Reshaping a minibinder against a DUF3237 protein

The target is a DUF3237 domain-containing protein. Its binding site combines a stretch of strand, a short helix and neighbouring loops.

Target sequence: MSYEKIFEYDLEITSVIEYGASMEAVLAGRQSVPLHGAQFDVALAGSIKGRMTGTIRGIDYMRVRADGRRELDLRATIETEDGSRIAFSADGVGTPRDGEPIVDLAVKIDLTTAAAGYAWINARPAWGAGYANLATGKIHIDAYLH

Starting minibinder, 86 residues: MSRREEIRRLKREISRLKKRLERMKGKNESQRSRFRALKIRIAALFLDDDDDDDDDDDDDDNRFFTLEEIRELLRLYEELVEEIEQ

Computed backbone of the complex, before any changes:
């Protein structure tokens, strides 16, 4: 059975709020992640295309575990070109690649809207896979229906 | 100027602006949080922070960024410096 790709999105990191740990220092290896983990609120903005087309903007309330795994928790708004708003959430895992500025991403995607032209999104969950390139600050995700 | 020499030149200039921004301090949380986002890109760009004699000989032209992306990073730093100085 083939997986049906329904859209893809591209985001840029625009700002970071820190809670006592430095995201830069953790990335550079100058600071270890505490045993209780570290919180970073990562603002993201970009575009989505496919079965919906528009802009997407939100915050990933990301927690980094002591072992380095990222727990992703993106809450965002999609504004479609035809004027609809769709509530977007993605939660999942980010796995840094050793020796590369790439984090592999796997997420469960939930979409909600009362807009009539997008009723199809409320019926089924989606999942996404992609990567963050920290050298460019850019994230790409391809999304599929299950 | 070779692509490699230009990348090295841009990295030096970005590093100088990073140090300047560290001294200047942003005036508000928006400026400070945007600086933090730019610092993440710098940290990723300079993965060899250990003084190893890396072979910066540069056959890494399939690295994870383009020359224009480095130039864009420089422009973002310059814009933030200018904003804070206003």
């Amino acid at each position: 059975m083939s997986y049906e790709k329904i859209f893809e999105y591209d985001l840029e990191i625009t700002s970071v709020i820190e809670y006592g740990a430095s995201m830069e220092a953790v990335l550079a290896g100058r600071q270890s992640v505490p045993l209780h983990g570290a919180q970073f609120d990562v603002a993201l903005a970009g575009s989505i295309k496919g079965r919906m087309t528009g802009t997407i903007r939100g915050i990933d309330y990301m927690r980094v575990r002591a072992d380095g795994r990222r727990e992703l928790d993106l809450r965002a708004t999609i504004e479609t070109e035809d004027g609809s708003r769709i509530a977007f959430s993605a939660d999942g895992v980010g796995t840094p690649r050793d020796g590369e500025p790439i984090v592999d991403l796997a997420v469960k995607i939930d979409l909600t809207t009362a807009a009539a032209g997008y009723a199809w999104i409320n019926a089924r969950p989606a999942w996404g896979a992609g990567y963050a390139n920290l050298a460019t600050g850019k994230i790409h995700i391809d999304a599929y229906l299950h | 100027m070779s692509r490699r020499e230009e990348i090295r030149r841009l990295k030096r200039e970005i590093s100088r602006l990073k140090k300047r921004l560290e001294r200047m301090k942003g005036k508000n949380e928006s400026q400070r949080s945007r600086f933090r986002a730019l610092k993440i890109r710098i940290a990723a760009l300079f993965l060899d922070d250990d003084d190893d004699d890396d072979d910066d000989d540069d056959d890494d032209d399939n690295r994870f960024f383009t020359l224009e992306e480095i130039r864009e990073l420089l422009r973002l730093y310059e814009e933030l410096v200018e904003e804070i100085e206003q």

All structures and outcomes here are model predictions, not experimental results.

The binder's second helix supplies most of the starting interface, meeting the target's strand around Val16, its helix at Met23 and Glu24, and its loop at Leu134 to Thr136. Each variant swaps binder residues in the best design so far, and only improvements are carried forward.

1. With Lys39→His and Arg41→Val, predicted affinity falls sharply. Lys39 ordinarily forms a salt bridge with target Glu24, while Arg41 hydrogen-bonds to the backbone of target Ala135 and Thr136. The variant cannot be placed reliably. Valine's side chain cannot donate hydrogen bonds and histidine is mostly uncharged, so either swap could be responsible.

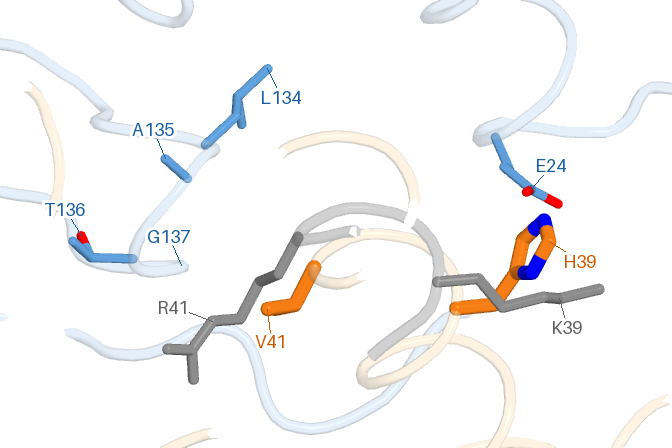
Arg41→Val and Lys39→His on the earlier pose, with old side chains gray, new ones orange, and target Glu24 and Leu134 to Gly137 blue. Each close-up shows one of several predicted models, with close polar atoms joined by dashes; the text goes by what most predictions agree on, which may be fewer bonds.

2. The predicted effect of Ala44→Lys on binding is a large reduction. Alanine's methyl group rests against target Leu134 and Ala135, whereas lysine yields no dependable binding arrangement. A long, charged side chain probably cannot fit so close to this loop.

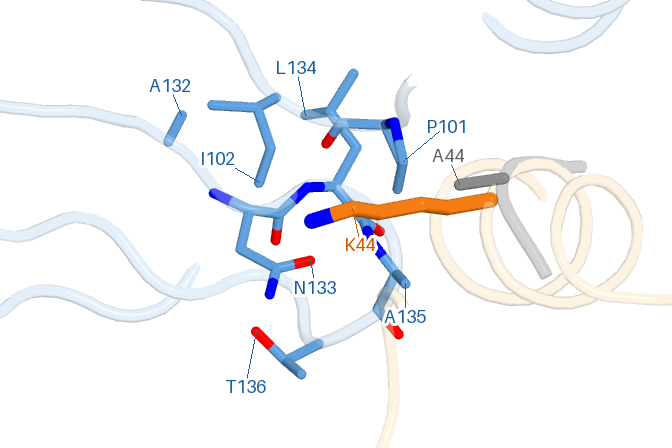
Ala44→Lys on the earlier pose, near target Pro101, Leu134 and Ala135.

3. The binder with Ala37→Val is expected to bind more avidly, and becomes the best design so far. Valine keeps alanine's contact with target Ser15 and also reaches target Ile13. The added hydrophobic packing seems to outweigh a lost backbone hydrogen bond between binder Ser33 and target Val16.

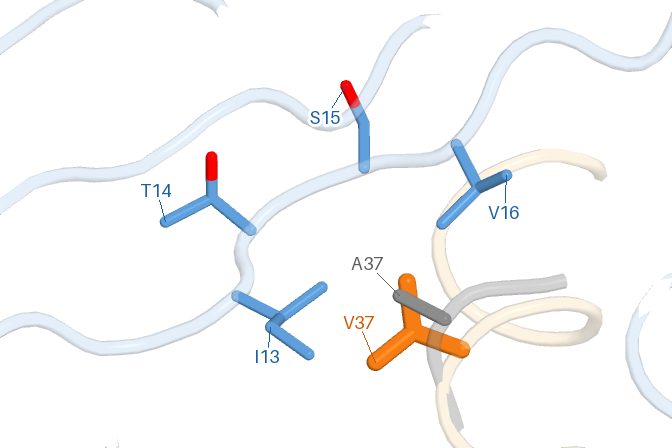
Ala37→Val beside target Ile13 to Val16.

4. Through Ser33→Gln and Asp48→Gly, modelled affinity rises, and both swaps are kept. Serine only grazes the strand, but glutamine lies against target Ser15 and hydrogen-bonds to the backbone of target Val16. Loop position 48 gives up a marginal contact with target Gly99. The strand contacts offer a plausible explanation, though neither swap is tested alone.

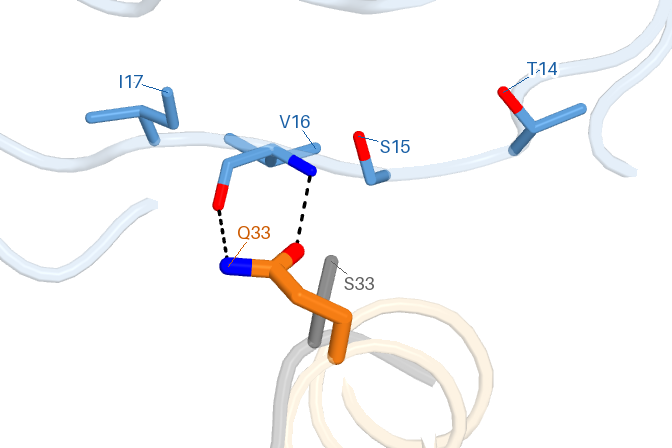
Ser33→Gln beside target Thr14 to Ile17.

5. The computed effect of Arg36→Thr with Phe64→Arg is reduced binding. Thr36 loses arginine's salt bridge to target Glu18 and hydrogen bond to target Val16. In the third helix, Arg64 abandons phenylalanine's packing against target Glu100, Pro101 and Ile102. The cost cannot be assigned to either swap and may depend on the surrounding sequence.

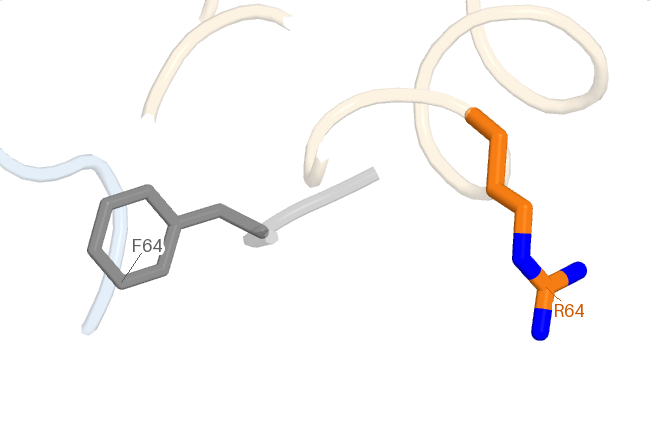
Phe64→Arg, with the old binder laid onto the new pose and no target residue close enough to draw.

6. The binder with Leu47→Gly is predicted to bind less avidly. This loop leucine leans on target Gly99 and Glu100, while glycine merely brushes target Ala28. Removing the side chain probably sacrifices packing and loosens the loop.

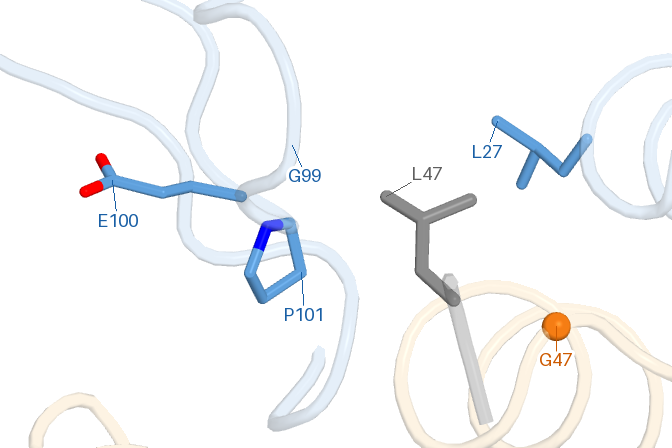
Leu47→Gly near target Leu27 and Gly99 to Pro101.

7. With Arg36→Thr, Arg41→Glu, Ala44→Gly and Leu45→Phe, predicted affinity drops steeply. Arg36 previously engages the target's strand, and the other three all touch target Ala135. No credible complex emerges. Charge reversal, a helix-loosening glycine or added bulk beside that loop could each contribute.

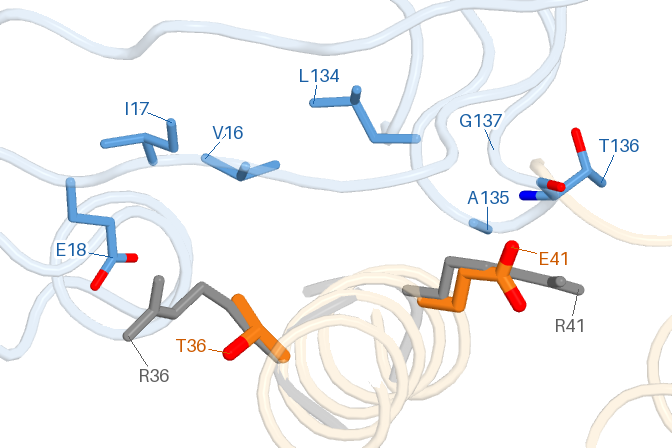
Arg41→Glu and Arg36→Thr on the earlier pose, near target Val16 to Glu18 and Leu134 to Gly137.

8. The modelled effect of Gln33→Arg and Arg36→Val on binding is about neutral, so neither is kept. Arg33 contacts target Val16 and Ile17, with a backbone hydrogen bond to the former. Val36 still touches target Val16 and Glu18 without a salt bridge, suggesting that this charge pair is dispensable or compensated here.

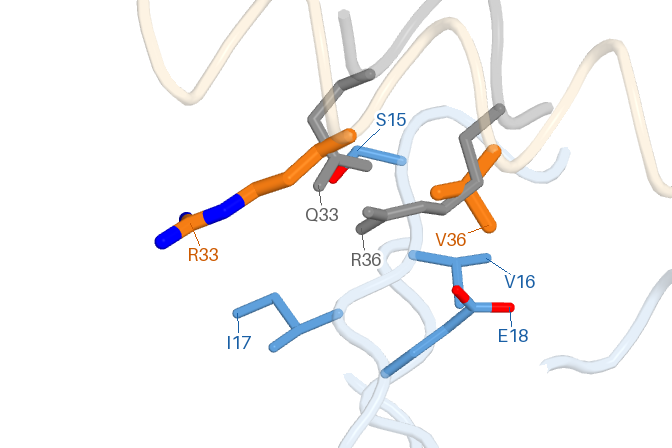
Arg36→Val and Gln33→Arg along target Ser15 to Glu18.

9. The binder with Ala44→Glu and Glu69→Asp is expected to bind far less avidly. Ala44 adjoins target Leu134 and Ala135, and Glu69 touches target Thr136, but their replacements have no reliable placement. Crowding at position 44 would match the lysine result, although shortening residue 69 may also matter.

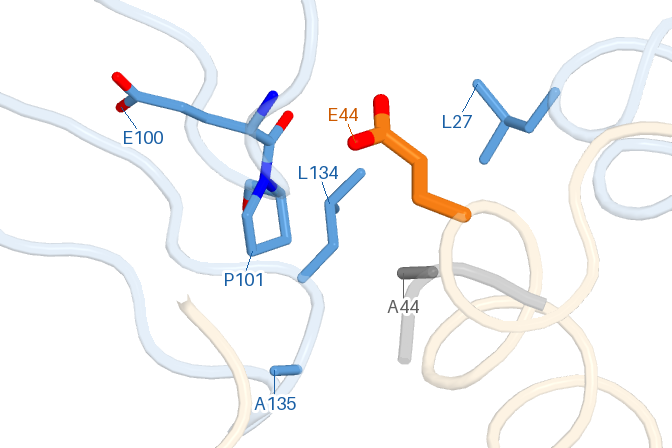
Ala44→Glu among target Leu27, Pro101, Leu134 and Ala135.

10. Through Asn28→Ser, Arg36→Thr, Ala43→Val and Glu69→Met, predicted affinity rises, and all four are carried forward. Val43 settles against target Glu24, Leu27 and Ala28, which alanine hardly reaches. Thr36 retains packing with target Val16 and Glu18, residue 69 shifts from target Thr136 to Ala135, and residue 28 stays outside the interface. Fuller coverage of the target's helix is a reasonable, unproven explanation.

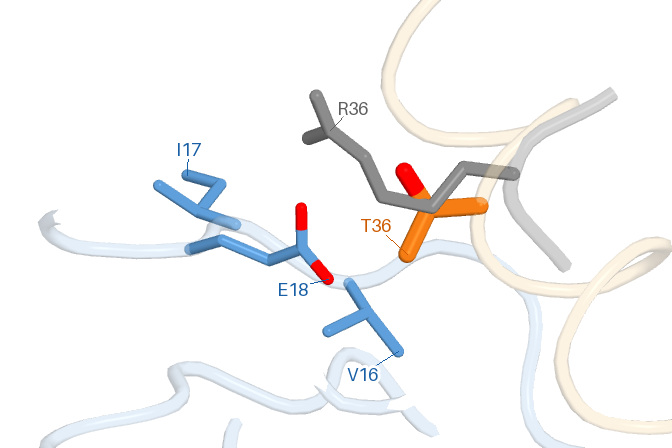
Arg36→Thr beside target Val16 to Glu18.

11. The predicted effect of Arg41→Val, Leu47→Val, Phe64→Ile and Met69→Ile is a severe reduction in binding. Beforehand, Arg41 and Met69 meet target Ala135, Phe64 meets target Glu100 and Pro101, and Leu47 skims target Ala28. Afterwards, the binder's position is uncertain. Losing arginine's hydrogen bond to the loop is one suspect, shared with variant 1.

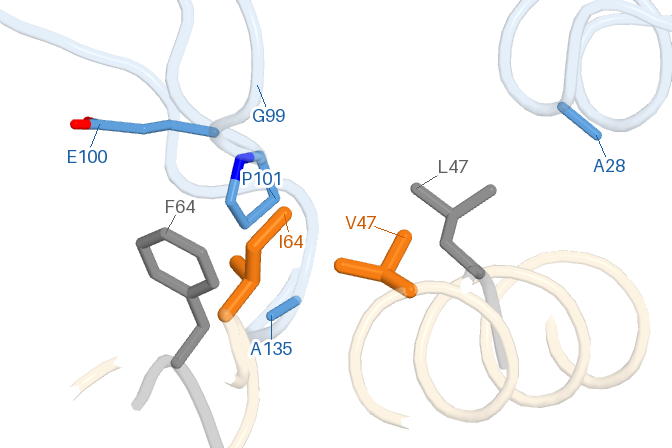
Phe64→Ile and Leu47→Val on the earlier pose, near target Ala28, Gly99 to Pro101 and Ala135.

12. The binder with Arg34→Gln is expected to bind less avidly. Arginine only glances off target Thr14 and Ser15, and glutamine makes no lasting contact. Packing along the target's Leu134 to Gly137 stretch shows both gains and losses, so the contacts do not clearly explain the decline.

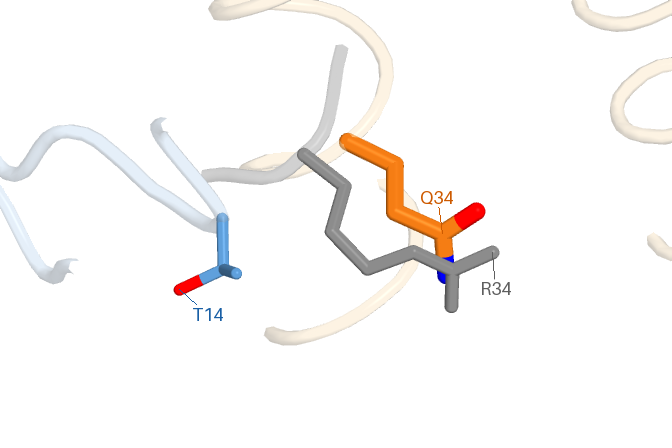
Arg34→Gln near target Thr14.

13. With Gln33→Val and Ala44→Asp, computed affinity falls heavily. Gln33 originally lies along the target's strand and Ala44 against target Pro101, but the variant finds no convincing fit. A larger, charged residue at 44 is again a likely culprit, though valine at 33 cannot be cleared.

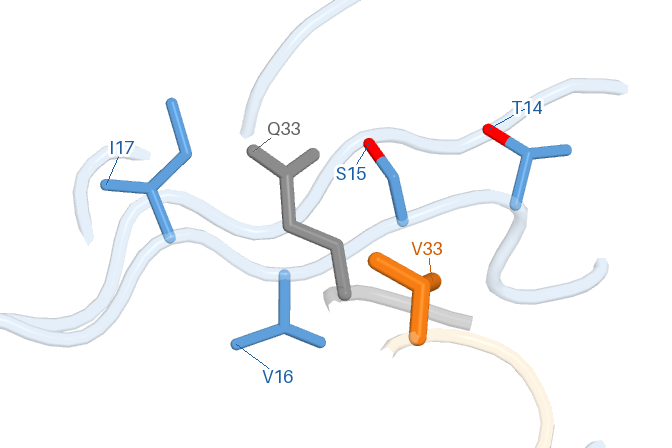
Gln33→Val beside target Thr14 to Ile17.

14. The modelled effect of Thr36→Phe and Phe65→Val is a large loss of binding. Phe36 touches target Val16 and Glu18 as threonine does, but Val65 loses phenylalanine's contact with target Ala135. Binder Val37 also leaves target Ile13 and Ser15. Polar contacts gained elsewhere apparently cannot replace this packing.

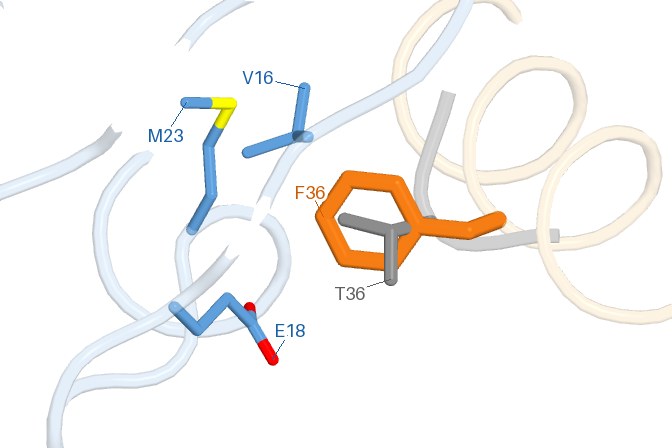
Thr36→Phe near target Val16, Glu18 and Met23.

15. The binder with Lys18→Asn, Thr36→Asn, Ile40→Lys and Arg41→Lys is predicted to bind far less avidly. No trustworthy complex results. Ile40 normally sits among target Val16, Met23, Leu27 and Leu134, where burying a charge would probably be costly. Lys18's salt bridge to target Glu24, Thr36's strand packing and Arg41's loop hydrogen bond are also at stake.

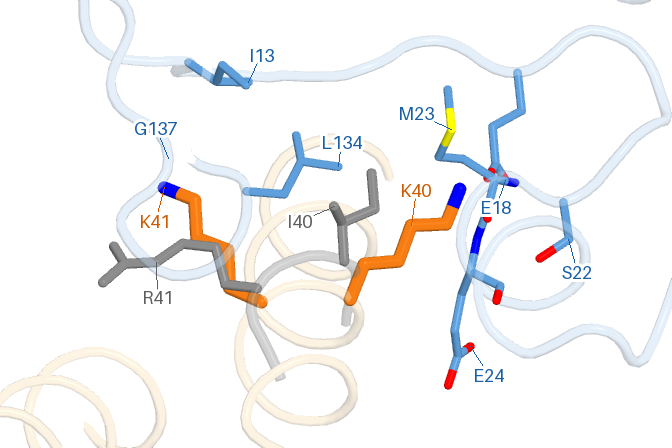
Ile40→Lys and Arg41→Lys on the earlier pose, near target Ile13, Met23, Leu134 and Gly137.

16. With Lys39→Met, Arg41→Met and Leu47→Phe, expected affinity plunges. Lys39 and Leu47 previously border the target's helix, and Arg41 hydrogen-bonds to target Ala135. The new contacts cannot be read with confidence. Methionine offers length without arginine's hydrogen-bond donors, which may matter, but the swaps cannot be separated.

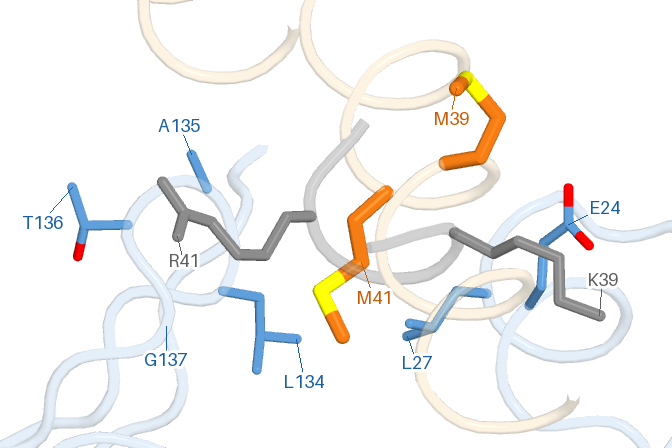
Arg41→Met and Lys39→Met on the earlier pose, near target Glu24, Leu27 and Leu134 to Gly137.

17. The predicted effect of Asp50→Glu, Asn62→Gln and Phe64→Arg is improved binding, and all three are kept. None of the new residues steadily touches the target, and phenylalanine's packing with target Glu100 and Pro101 disappears. Binder Ala44 and Leu45 gain contact around target Ala135, while Ile40 loses target Leu27 and Leu134. The binder may settle differently, but direct contacts do not explain the gain.

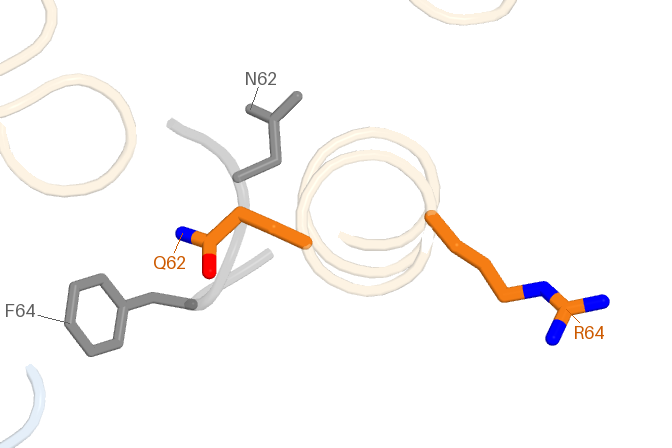
Phe64→Arg and Asn62→Gln, with the old binder laid onto the new pose and no target residue close enough to draw.

18. The binder with Lys18→Met is expected to bind about as avidly as the best design so far, which stays unchanged. This first-helix lysine pairs with target Glu24 but also lies near positively charged target Arg30. Methionine engages neither, so the lost attraction and relieved repulsion may cancel.

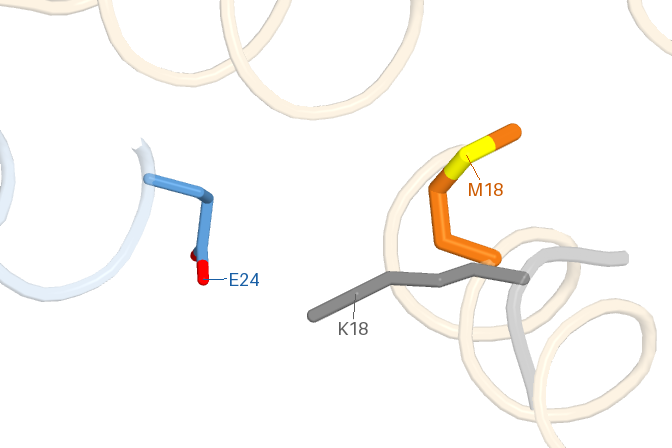
Lys18→Met near target Glu24.

The best design overall is variant 17, which includes the swaps from variants 3, 4 and 10. Its interface is confidently modelled, and its predicted binding is far better than the starting design's.

Final sequence: MSRREEIRRLKREISRLKKRLERMKGKSESQRQRFTVLKIRIVALFLGDEDDDDDDDDDDDQRRFTLEMIRELLRLYEELVEEIEQ

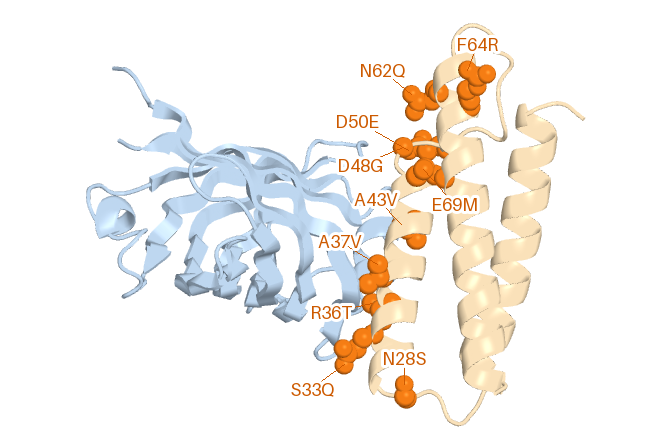
The final complex, with the target pale blue, the binder pale orange and side chains that differ from the start as orange spheres.

The predictions favor a binder whose second helix lays compact hydrophobic side chains across the site: Val37 against target Ile13 and Ser15, Ile40 against target Val16 and Met23, and Val43 against target Leu27 and Ala28. Among these, only Val37's benefit is shown alone. Gln33 adds hydrogen bonds to the strand, while position 36 can manage with threonine and no salt bridge.

Beside target Ala135, the predictions favor a small alanine at 44 and a hydrogen-bonding arginine at 41. Every variant replacing either fares far worse, although Arg41 is never swapped alone. They also favor keeping Arg34, Leu47 and, less certainly, Phe65. They disfavor larger, charged residues at 44, glycine at 47 and, judging from combined swaps, a charge at 40 or an aromatic ring at 36.